The target is a cupin domain-containing protein from the Terrabacteria group.

Target sequence: MPRTRLVQKEGSVQIKIVDLKAMAGQKARMRQVLMNTPKFHTWLNVYEPGQEDEMHCHNADQTFYLVAGECTMRFPDGTQAVMQPGQIALMPGGQFYQLANVTQEKVVLLGARTLSQEKSLKIDYETRKPIFYGDEKADRPEPTGTRILV

Starting binder sequence: MEEELKEALEEMRKLLKRAKKSDDEKVDEELQREIKRVYQDFRKEYFASGYGDDDLEELYSDAYNVADEFHDLIRKKRRRRRRRRRR

Computed backbone of the complex, before any changes:
């Protein structure tokens, strides 16, 4: 998979190019980090049929762009939204959600979040605490938006 | 160090495999403490190396997925144990 960057001094952001189509064709499942800077990171998620997350939120705003398949987003109040390829969604920091693939085709989703991978937390809905790492004092931010964009 | 990260990832995979075979709550609790320690040390070493190394990013992505799967497994077991105690 082609990745190109210019080597820079400490603290510099590298120019990087990633071929999502090539990566999606090779991944069987999961999360793969694509780009990580001090200010944000991007990753690729692949969900096989029937795979779903646990309900969680993050300490920063993020977007999801659906590359392939049909992705279901579930929320604590029991409501759902469905994404189709070519759609992009904003998931505010602090908003609990669960991504799920309830179809028979692979879901391929590009994510971006407004913190580095190191500073980004995954906060469990049931415990309301960071999962496996992070300061127990880390605050869940208030959601920056409450509507679902379609 | 790439080799140290590879060794830690393999240890995390072994711990997940043991957790998949276990039905003993005390064993699961010990495994969880152990994988948490290994993963936290992995993260400290990985993030100390900075950004932009493709091979290390792949190792980190793998470790993240193992940790997430372990967490999910332990939650499912706790739900199952609660149901058994109420029967």
């Amino acid at each position: 998979m082609p990745r190109t960057r210019l080597v820079q001094k400490e603290g510099s952001v590298q120019i990087k190019i990633v071929d999502l189509k090539a990566m999606a064709g090779q991944k069987a499942r999961m999360r793969q980090v694509l780009m990580n800077t001090p200010k944000f990171h991007t990753w690729l998620n692949v969900y096989e049929p029937g795979q779903e997350d646990e309900m969680h939120c993050h300490n920063a705003d993020q977007t999801f762009y659906l590359v392939a398949g049909e992705c279901t987003m579930r929320f604590p109040d029991g409501t759902q939204a469905v994404m189709q390829p070519g759609q992009i969604a904003l998931m505010p920091g602090g908003q609990f959600y669960q991504l799920a693939n309830v179809t028979q085709e692979k879901v391929v989703l590009l994510g971006a979040r407004t913190l580095s991978q190191e500073k980004s937390l995954k906060i469990d809905y049931e415990t309301r605490k960071p999962i496996f790492y992070g300061d127990e004092k880390a605050d869940r931010p208030e959601p920056t938006g409450t509507r679902i964009l379609v | 160090m790439e080799e140290e990260l590879k060794e830690a990832l393999e240890e995390m995979r072994k711990l997940l495999k043991r957790a998949k075979k276990s039905d003993d709550e005390k064993v699961d609790e010990e495994l969880q403490r152990e994988i948490k320690r290994v993963y936290q040390d992995f993260r400290k070493e990985y993030f100390a190396s900075g950004y932009g190394d493709d091979d290390l990013e792949e190792l980190y992505s793998d470790a993240y997925n193992v940790a997430d799967e372990f967490h999910d497994l332990i939650r499912k077991k706790r739900r199952r144990r609660r149901r058994r105690r109420r029967r």

The structures described here, and every stated effect on binding, come from a structure prediction model; nothing was measured in a laboratory.

## Trial 1: R43M + A67P

Flagging R43M + A67P: the candidate was predicted to bind less tightly than the parent, here the starting design, which therefore stayed in place. In the parent, the R43 side chain on helix 2 hydrogen-bonded to the backbone of target E118 and lay against target Y133, while A67 on helix 3 rested on target F132. The model settled on no reliable placement for the candidate, so its new contacts cannot be read. Proline tends to disrupt helices, which may have contributed, but the two substitutions were not separated.

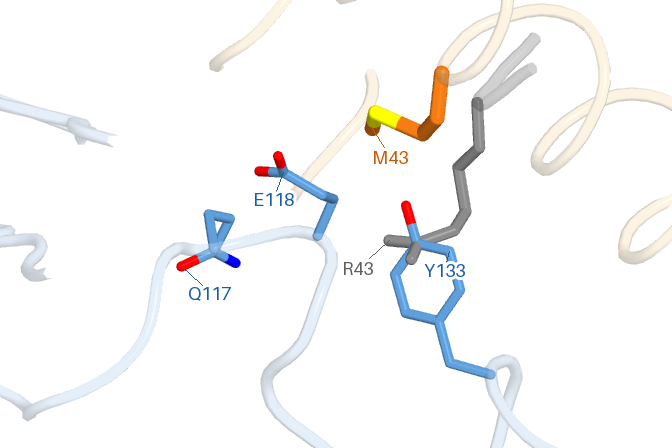
Close-up of R43M, with the old side chain in gray, the new one in orange and target residues Q117, E118 and Y133 in blue. The close-ups each come from a single predicted structure, whose polar contacts are dashed; a bond that most other predictions lack is treated as absent in the text.

## Trial 2: D72L

What D72L did to predicted binding, relative to the parent, was essentially nothing, and the parent was kept. On helix 3, D72 sat against target E54, an acid beside an acid. L72 still lay against E54, and binder Y51 gained a contact with target P38. Leucine removed the like charge but offered the acid no polar partner, which may be why the change came out even.

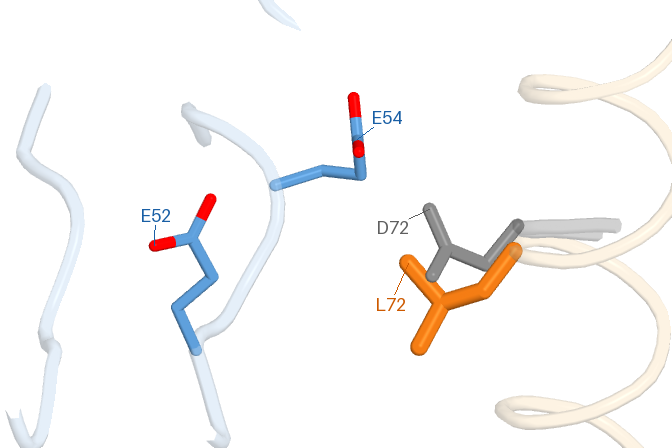
Close-up of D72L beside target residues E52 and E54.

## Trial 3: F47Q + Y51A + Y64F + D72T

With F47Q + Y51A + Y64F + D72T in the binder, the complex was expected to be less stable, so the parent did not change. F47, on helix 2, had covered target Q117 and E118; Q47 kept only E118. In the loop, Y51 had lain against target N36 and T37; A51 kept only N36. On helix 3, F64 held Y64's contact with target R31 and added F132, while T72 only grazed E54.

The whole pose also shifted. R43 and Y46 picked up contacts with target E118 and N36, but I35 and Q40 lost theirs with F132, and Y39 lost Y133. Smaller or more polar side chains at 47 and 51 probably covered the target less well, though no single substitution can be blamed.

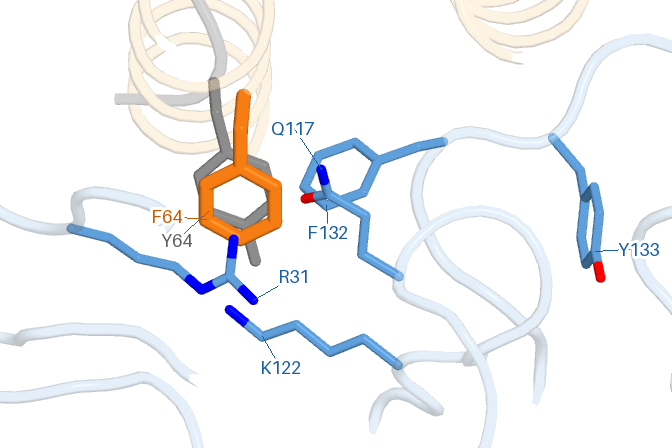
Close-up of Y64F near target residues R31, Q117, K122, F132 and Y133.

## Trial 4: F47S + S61Y + F70Q + R79H

Looking at F47S + S61Y + F70Q + R79H, the predicted binding verdict was unfavorable, and the parent was retained. Four parent contacts were at stake: F47 against target Q117 and E118; S61, hydrogen-bonded to target Q32 and to the backbone of V33; F70 against F132; and R79, in salt bridges with E54 and E126. The last three sit on helix 3. No dependable pose emerged, so the replacements' contacts are unknown. Two aromatic side chains gave way to polar ones, a likely loss of greasy surface, but the four effects remain tangled.

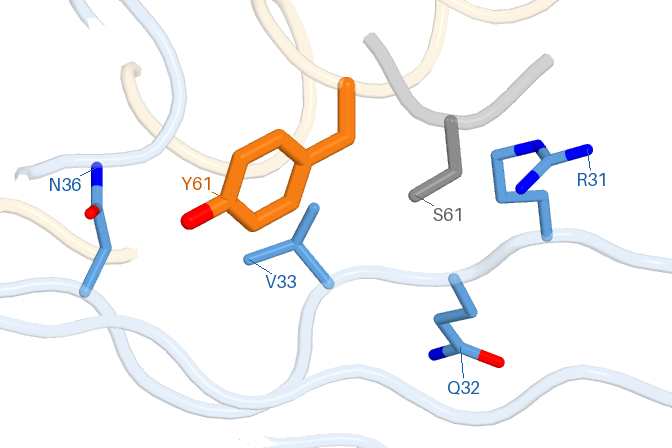
Close-up of S61Y near target residues R31, Q32, V33 and N36.

## Trial 5: I35Y + E58Q

If I had to sum up I35Y + E58Q in a word, it would be neutral, as far as the prediction goes; the parent stayed. I35 on helix 2 had rested on target F132, and Y35 held no steady contact. On helix 3, E58 had only brushed target Q32, whereas Q58 hydrogen-bonded to it. Elsewhere, R82 gained a salt bridge with target E126, while K36 and Q40 lost contacts with F132. Gains and losses may have roughly cancelled.

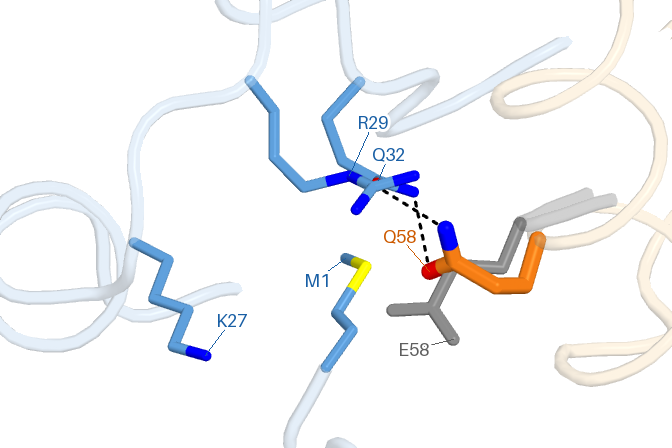
Close-up of E58Q near target residues M1, K27, R29 and Q32.

## Trial 6: F47Y + E57H

Flagging F47Y + E57H: predicted binding was much weaker than the parent's, and the parent was kept. F47 had covered target Q117 and E118, and E57 on helix 3 had formed a salt bridge with target K16. The candidate's pose was too uncertain to show what replaced them. Histidine lacks the negative charge that lysine pairs with, a plausible part of the loss, but this candidate alone cannot divide the blame.

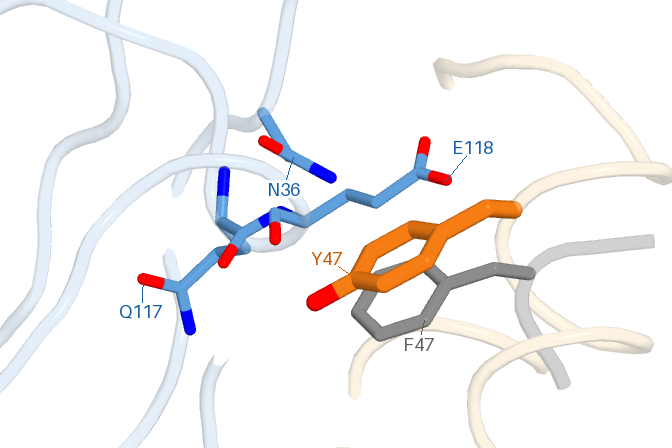
Close-up of F47Y near target residues N36, Q117 and E118.

## Trial 7: Y39Q + F47H + D54A + N65A

What Y39Q + F47H + D54A + N65A did to predicted binding was reduce it greatly, leaving the parent unchanged. The parent's Y39, on helix 2, lay against target F132 and Y133; F47 covered Q117 and E118; D54, on helix 3, paired with K16; and the N65 side chain, also on helix 3, hydrogen-bonded to the backbone of R31. Again the model gave no trustworthy pose. Alanine can supply neither D54's charge nor N65's hydrogen bond, which probably hurt, though the shares are unknown.

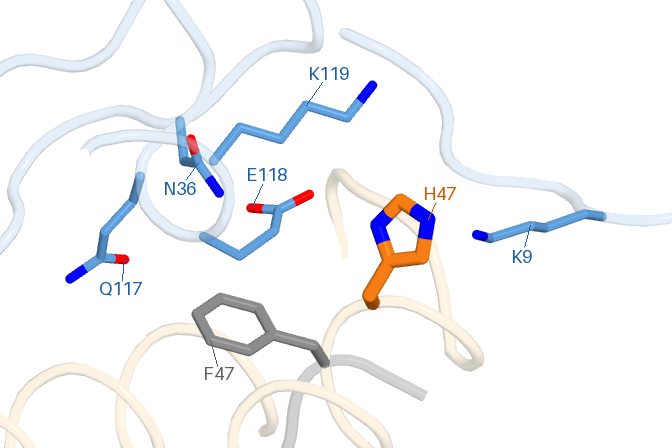
Close-up of F47H near target residues K9, N36, Q117, E118 and K119.

## Trial 8: F47Y

With F47Y as the only substitution, the complex was predicted to be less stable, and the parent was retained. F47 had covered target Q117 and E118; Y47 touched only E118. Y51 gained target P38, but the salt bridge between E57 and target K16 disappeared. The added hydroxyl is polar and takes up room, and may have fitted poorly there. Since F47Y with E57H had fared far worse, E57H appears to have added to the predicted loss in that pair.

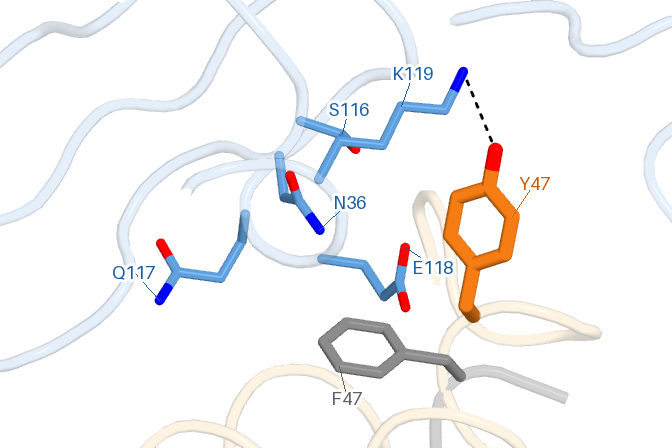
Close-up of F47Y near target residues N36, S116, Q117, E118 and K119.

## Trial 9: R75K

Looking at R75K, the predicted binding verdict was favorable, and this candidate became the new parent. On helix 3, R75 had formed salt bridges with target E54, D124 and E126. K75 lay against all three acids and kept salt bridges with E54 and D124. D54 gained a salt bridge with target R5, while F70 lost its contact with F132. Lysine preserved the positive charge these acids favor, but the contacts do not clearly show why it should surpass arginine.

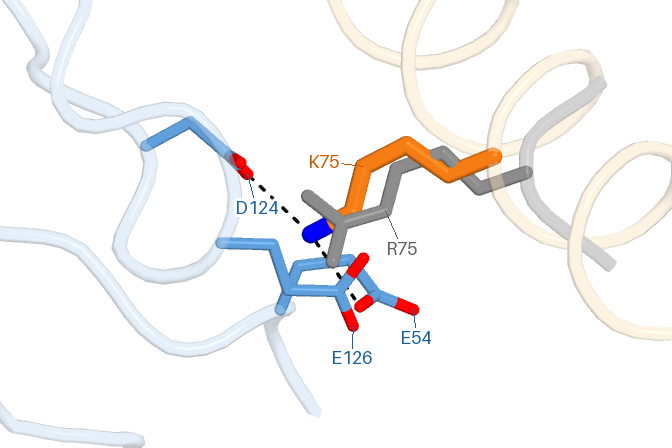
Close-up of R75K among target residues E54, D124 and E126.

## Trial 10: I35F + F47E + Y60W + R79W

If I had to sum up I35F + F47E + Y60W + R79W in a word, it would be worse, by prediction, and the R75K parent stayed. I35 had no steady contact in this parent, and F35 reached target F132. E47 formed a salt bridge with target K119 but crowded E118, another acid. On helix 3, W60 hydrogen-bonded to Q117 and touched E118, but gave up Y60's contact with V33. W79 lost R79's salt bridges with E54 and E126.

Y46 and Y51 gained contacts with E118, and Y46 also hydrogen-bonded to N36. Against that, K36 lost its salt bridge with E136, and S61 its contacts with Q32. The unfavorable charge changes at 47 and 79 may have outweighed the gains, but they were not tested apart.

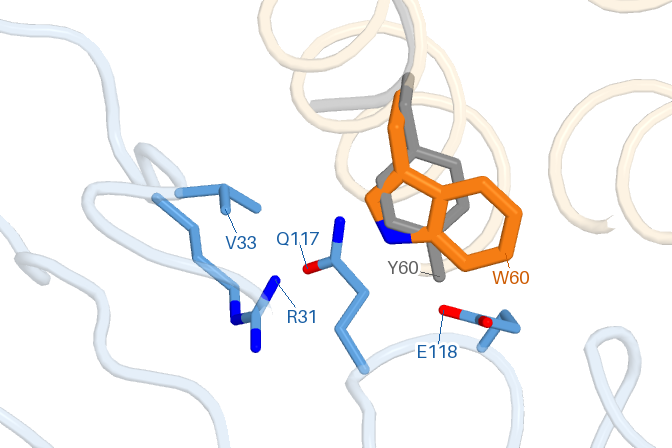
Close-up of Y60W near target residues R31, V33, Q117 and E118.

## Trial 11: Q40V + F47I

Flagging Q40V + F47I: the candidate was predicted to bind more loosely than the parent, which was kept. In this parent, the Q40 side chain on helix 2 hydrogen-bonded to the backbone of target G134; V40 merely grazed Y133. I47 held E118 but not Q117. R43, Y46 and Y51 made new contacts with target E118 or N36, while E57 lost K16, Y60 lost V33 and S61 lost its hydrogen bond to Q32. Valine's side chain cannot hydrogen-bond, a likely cost, though isoleucine's share is unresolved.

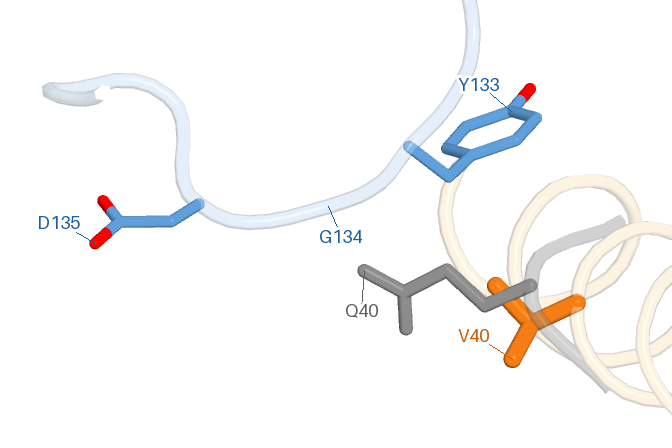
Close-up of Q40V near target residues Y133, G134 and D135.

## Trial 12: H71Y + D72S

What H71Y + D72S did to predicted binding was improve it, and the pair was carried forward as the new parent. On helix 3, H71 had touched only target I131; Y71 reached D124, I131 and F132 and hydrogen-bonded to D124. D72 had faced the like charge of E54, whereas S72 hydrogen-bonded to it. K75 gained a salt bridge with E126, while D54 lost R5 and R79 lost E126. A larger aromatic and a neutral polar group plausibly suit this mixed greasy and acidic patch, but the credit belongs to the pair.

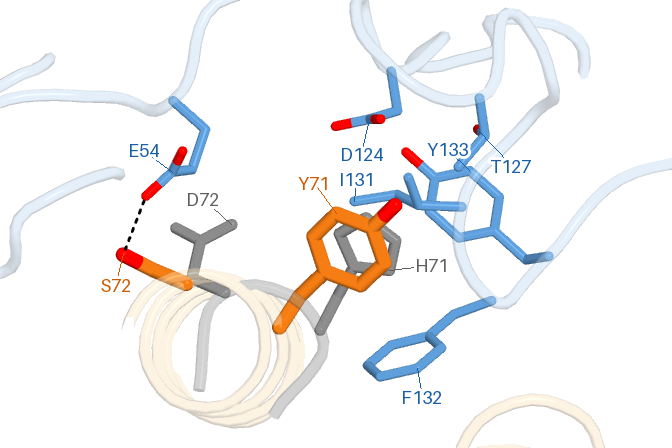
Close-up of H71Y and D72S near target residues E54, D124, T127, I131, F132 and Y133.

## Trial 13: Y39F

With Y39F in helix 2, the complex was expected to be more stable, and the candidate became the parent. Both Y39 and F39 lay against target Y133. Elsewhere, E57 gained V33 and Y71 gained E54, while S72 lost its hydrogen bond to E54. Y39's hydroxyl had made no evident hydrogen bond to the target, so removing it may have spared a polar group from an aromatic contact at little cost.

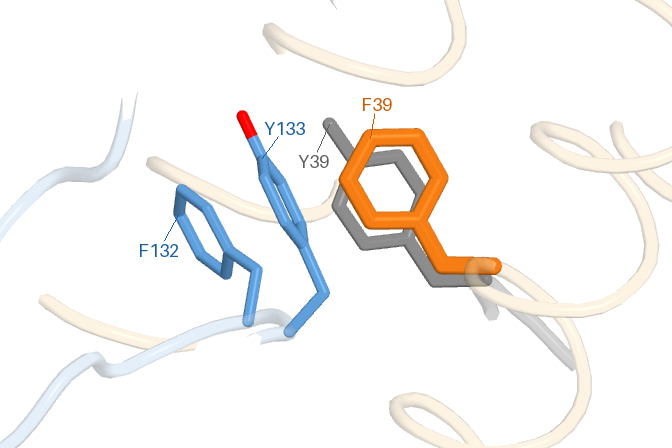
Close-up of Y39F near target residues F132 and Y133.

## Trial 14: D68S

Looking at D68S, the predicted binding verdict was unfavorable, and the parent was unchanged. D68 on helix 3 had formed a salt bridge with target K122; S68 only skimmed K122 and F132. Serine carries no charge to pair with lysine, which probably explains the loss, since no other contact was seen to change.

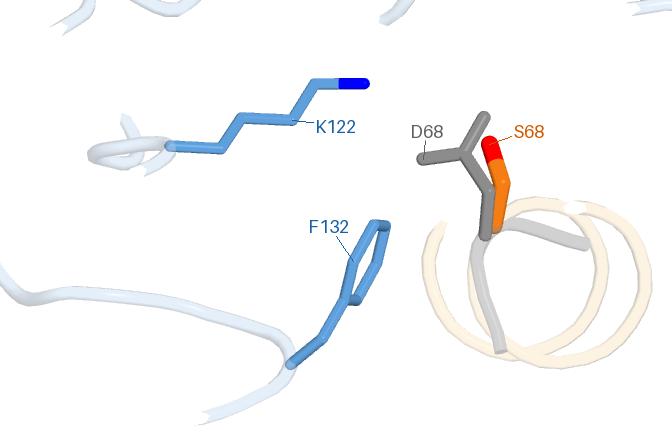
Close-up of D68S near target residues K122 and F132.

## Trial 15: R43H + Y51F + N65D + D68N

If I had to sum up R43H + Y51F + N65D + D68N in a word, it would be worse, and by a large predicted margin; the parent stayed. H43 exchanged a hydrogen bond to the backbone of target E118 for one to that of Q117, and kept Y133. F51 touched V33, M35 and N36 but lost T37. D65 gave up N65's contacts with R31 for a salt bridge with R29. N68 only brushed K122 and F132.

F47 gained V33 and E57 gained a hydrogen bond to Q32, but F39 lost Y133, and both D54 and E57 lost K16. The loss of charge pairing with target lysines is a likely contributor, though four substitutions moved together.

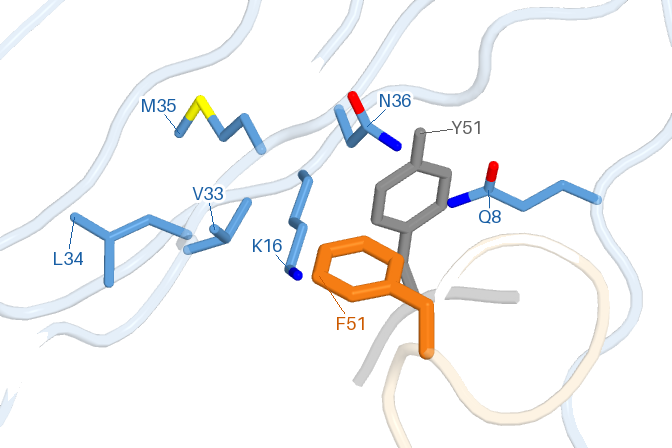
Close-up of Y51F near target residues Q8, K16, V33, L34, M35 and N36, with the old binder laid onto the new pose.

## Trial 16: N65E

Flagging N65E: predicted binding was weaker than the parent's, and the parent was retained. The N65 side chain had hydrogen-bonded to the backbone of target R31 and rested on that residue. E65 instead lay against R29 and hydrogen-bonded to the backbone of M30, while E57 lost V33. Glutamate is longer than asparagine and may have overreached the original partner.

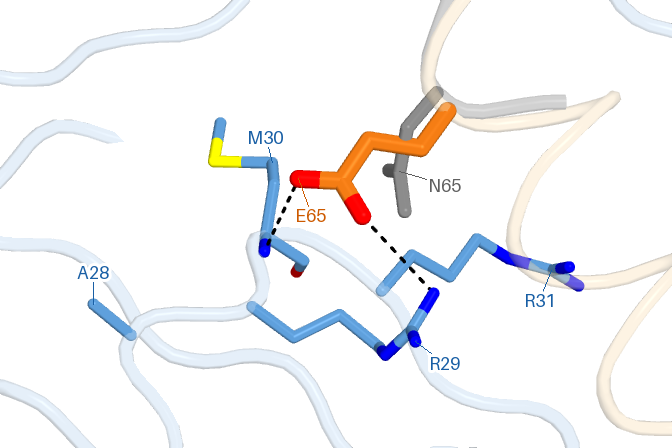
Close-up of N65E near target residues A28, R29, M30 and R31.

## Trial 17: R43L + D54W + Y71S + R79Y

What R43L + D54W + Y71S + R79Y did to predicted binding was reduce it severely, so the parent was kept. These positions had supplied R43's hydrogen bond to the backbone of target E118, D54's salt bridge with K16, Y71's broad contact with E54, D124, I131 and F132, and R79's salt bridge with E54. The model could not place the candidate convincingly. Three charged side chains were lost at once, a probable cause, but their separate effects are unknown.

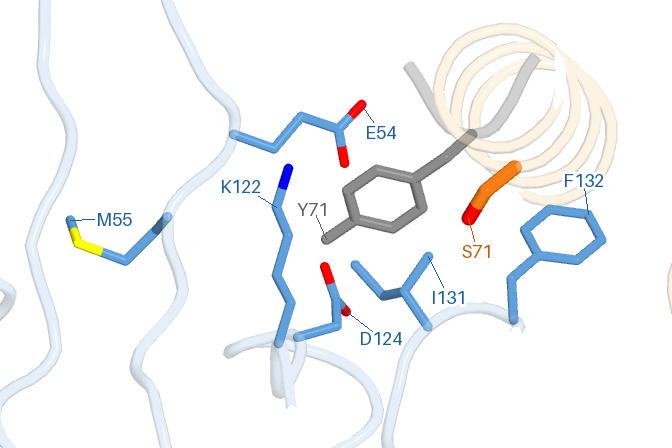
Close-up of Y71S near target residues E54, M55, K122, D124, I131 and F132.

## Trial 18: E57D + E58D + K75N + R82E

With E57D + E58D + K75N + R82E, all on helix 3, the complex was predicted to be more stable, and the candidate became the parent. D57 kept E57's contacts with target K16 and V33. E58 had only grazed its neighbors, but D58 formed a salt bridge with R3, hydrogen-bonded to Q32 and lay against R29. N75 replaced K75's salt bridges with hydrogen bonds to E54 and D124. E82 lost R82's salt bridge with E126.

D54 gained a salt bridge with R3, and the backbone of G52 a hydrogen bond to R5. Better pairing of binder acids with target arginines probably helped, but the four substitutions share the credit.

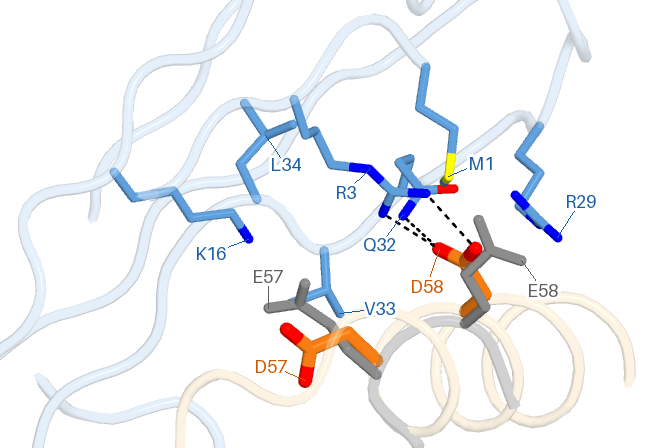
Close-up of E57D and E58D near target residues M1, R3, K16, R29, Q32, V33 and L34.

## The final design

The last candidate was the overall best, predicted to bind far better than the starting design. It carries Y39F, E57D, E58D, H71Y, D72S, R75N and R82E.

Final binder sequence: MEEELKEALEEMRKLLKRAKKSDDEKVDEELQREIKRVFQDFRKEYFASGYGDDDLDDLYSDAYNVADEFYSLINKKRRRRERRRRR

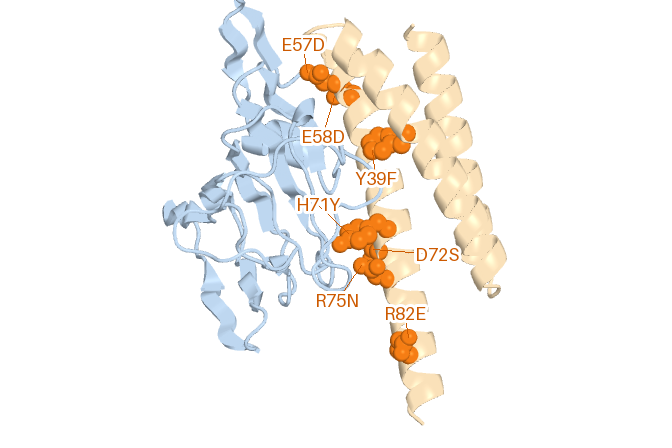
The whole final complex, with the target in pale blue, the binder in pale orange and the side chains that differ from the start shown as orange spheres.

## What this target wants from a binder

The predictions favor a greasy, aromatic core flanked by matched charges. At binder position 47, phenylalanine was never bettered: tyrosine alone was worse, and every group that replaced F47 also lost. Position 39 favored phenylalanine against target Y133. Tyrosine at 71 suits the patch formed by target D124, I131 and F132, although it was introduced together with D72S.

Binder acids belong opposite the target's basic residues. D68 should keep its charge for K122, as D68S showed on its own. D54, D57 and D58 face R3, R5, K16 and R29 in the final model, though support for them comes from grouped substitutions.

Opposite target E54, D124 and E126, the binder should avoid adding acids. Lysine alone improved on arginine at 75, and asparagine later appeared in a winning group, so a positive charge there is useful but not essential. At 72, leucine was neutral and serine was part of a winning pair. R79 was replaced only in losing groups, so keeping it is prudent rather than proven.

Polar side chains that reach the target's backbone also deserve care. N65 is the best supported, since glutamate alone was worse there; R43 was lost only in groups that fared badly. Finally, proline within helix 3 is best avoided, a caution that rests on general chemistry and one paired trial.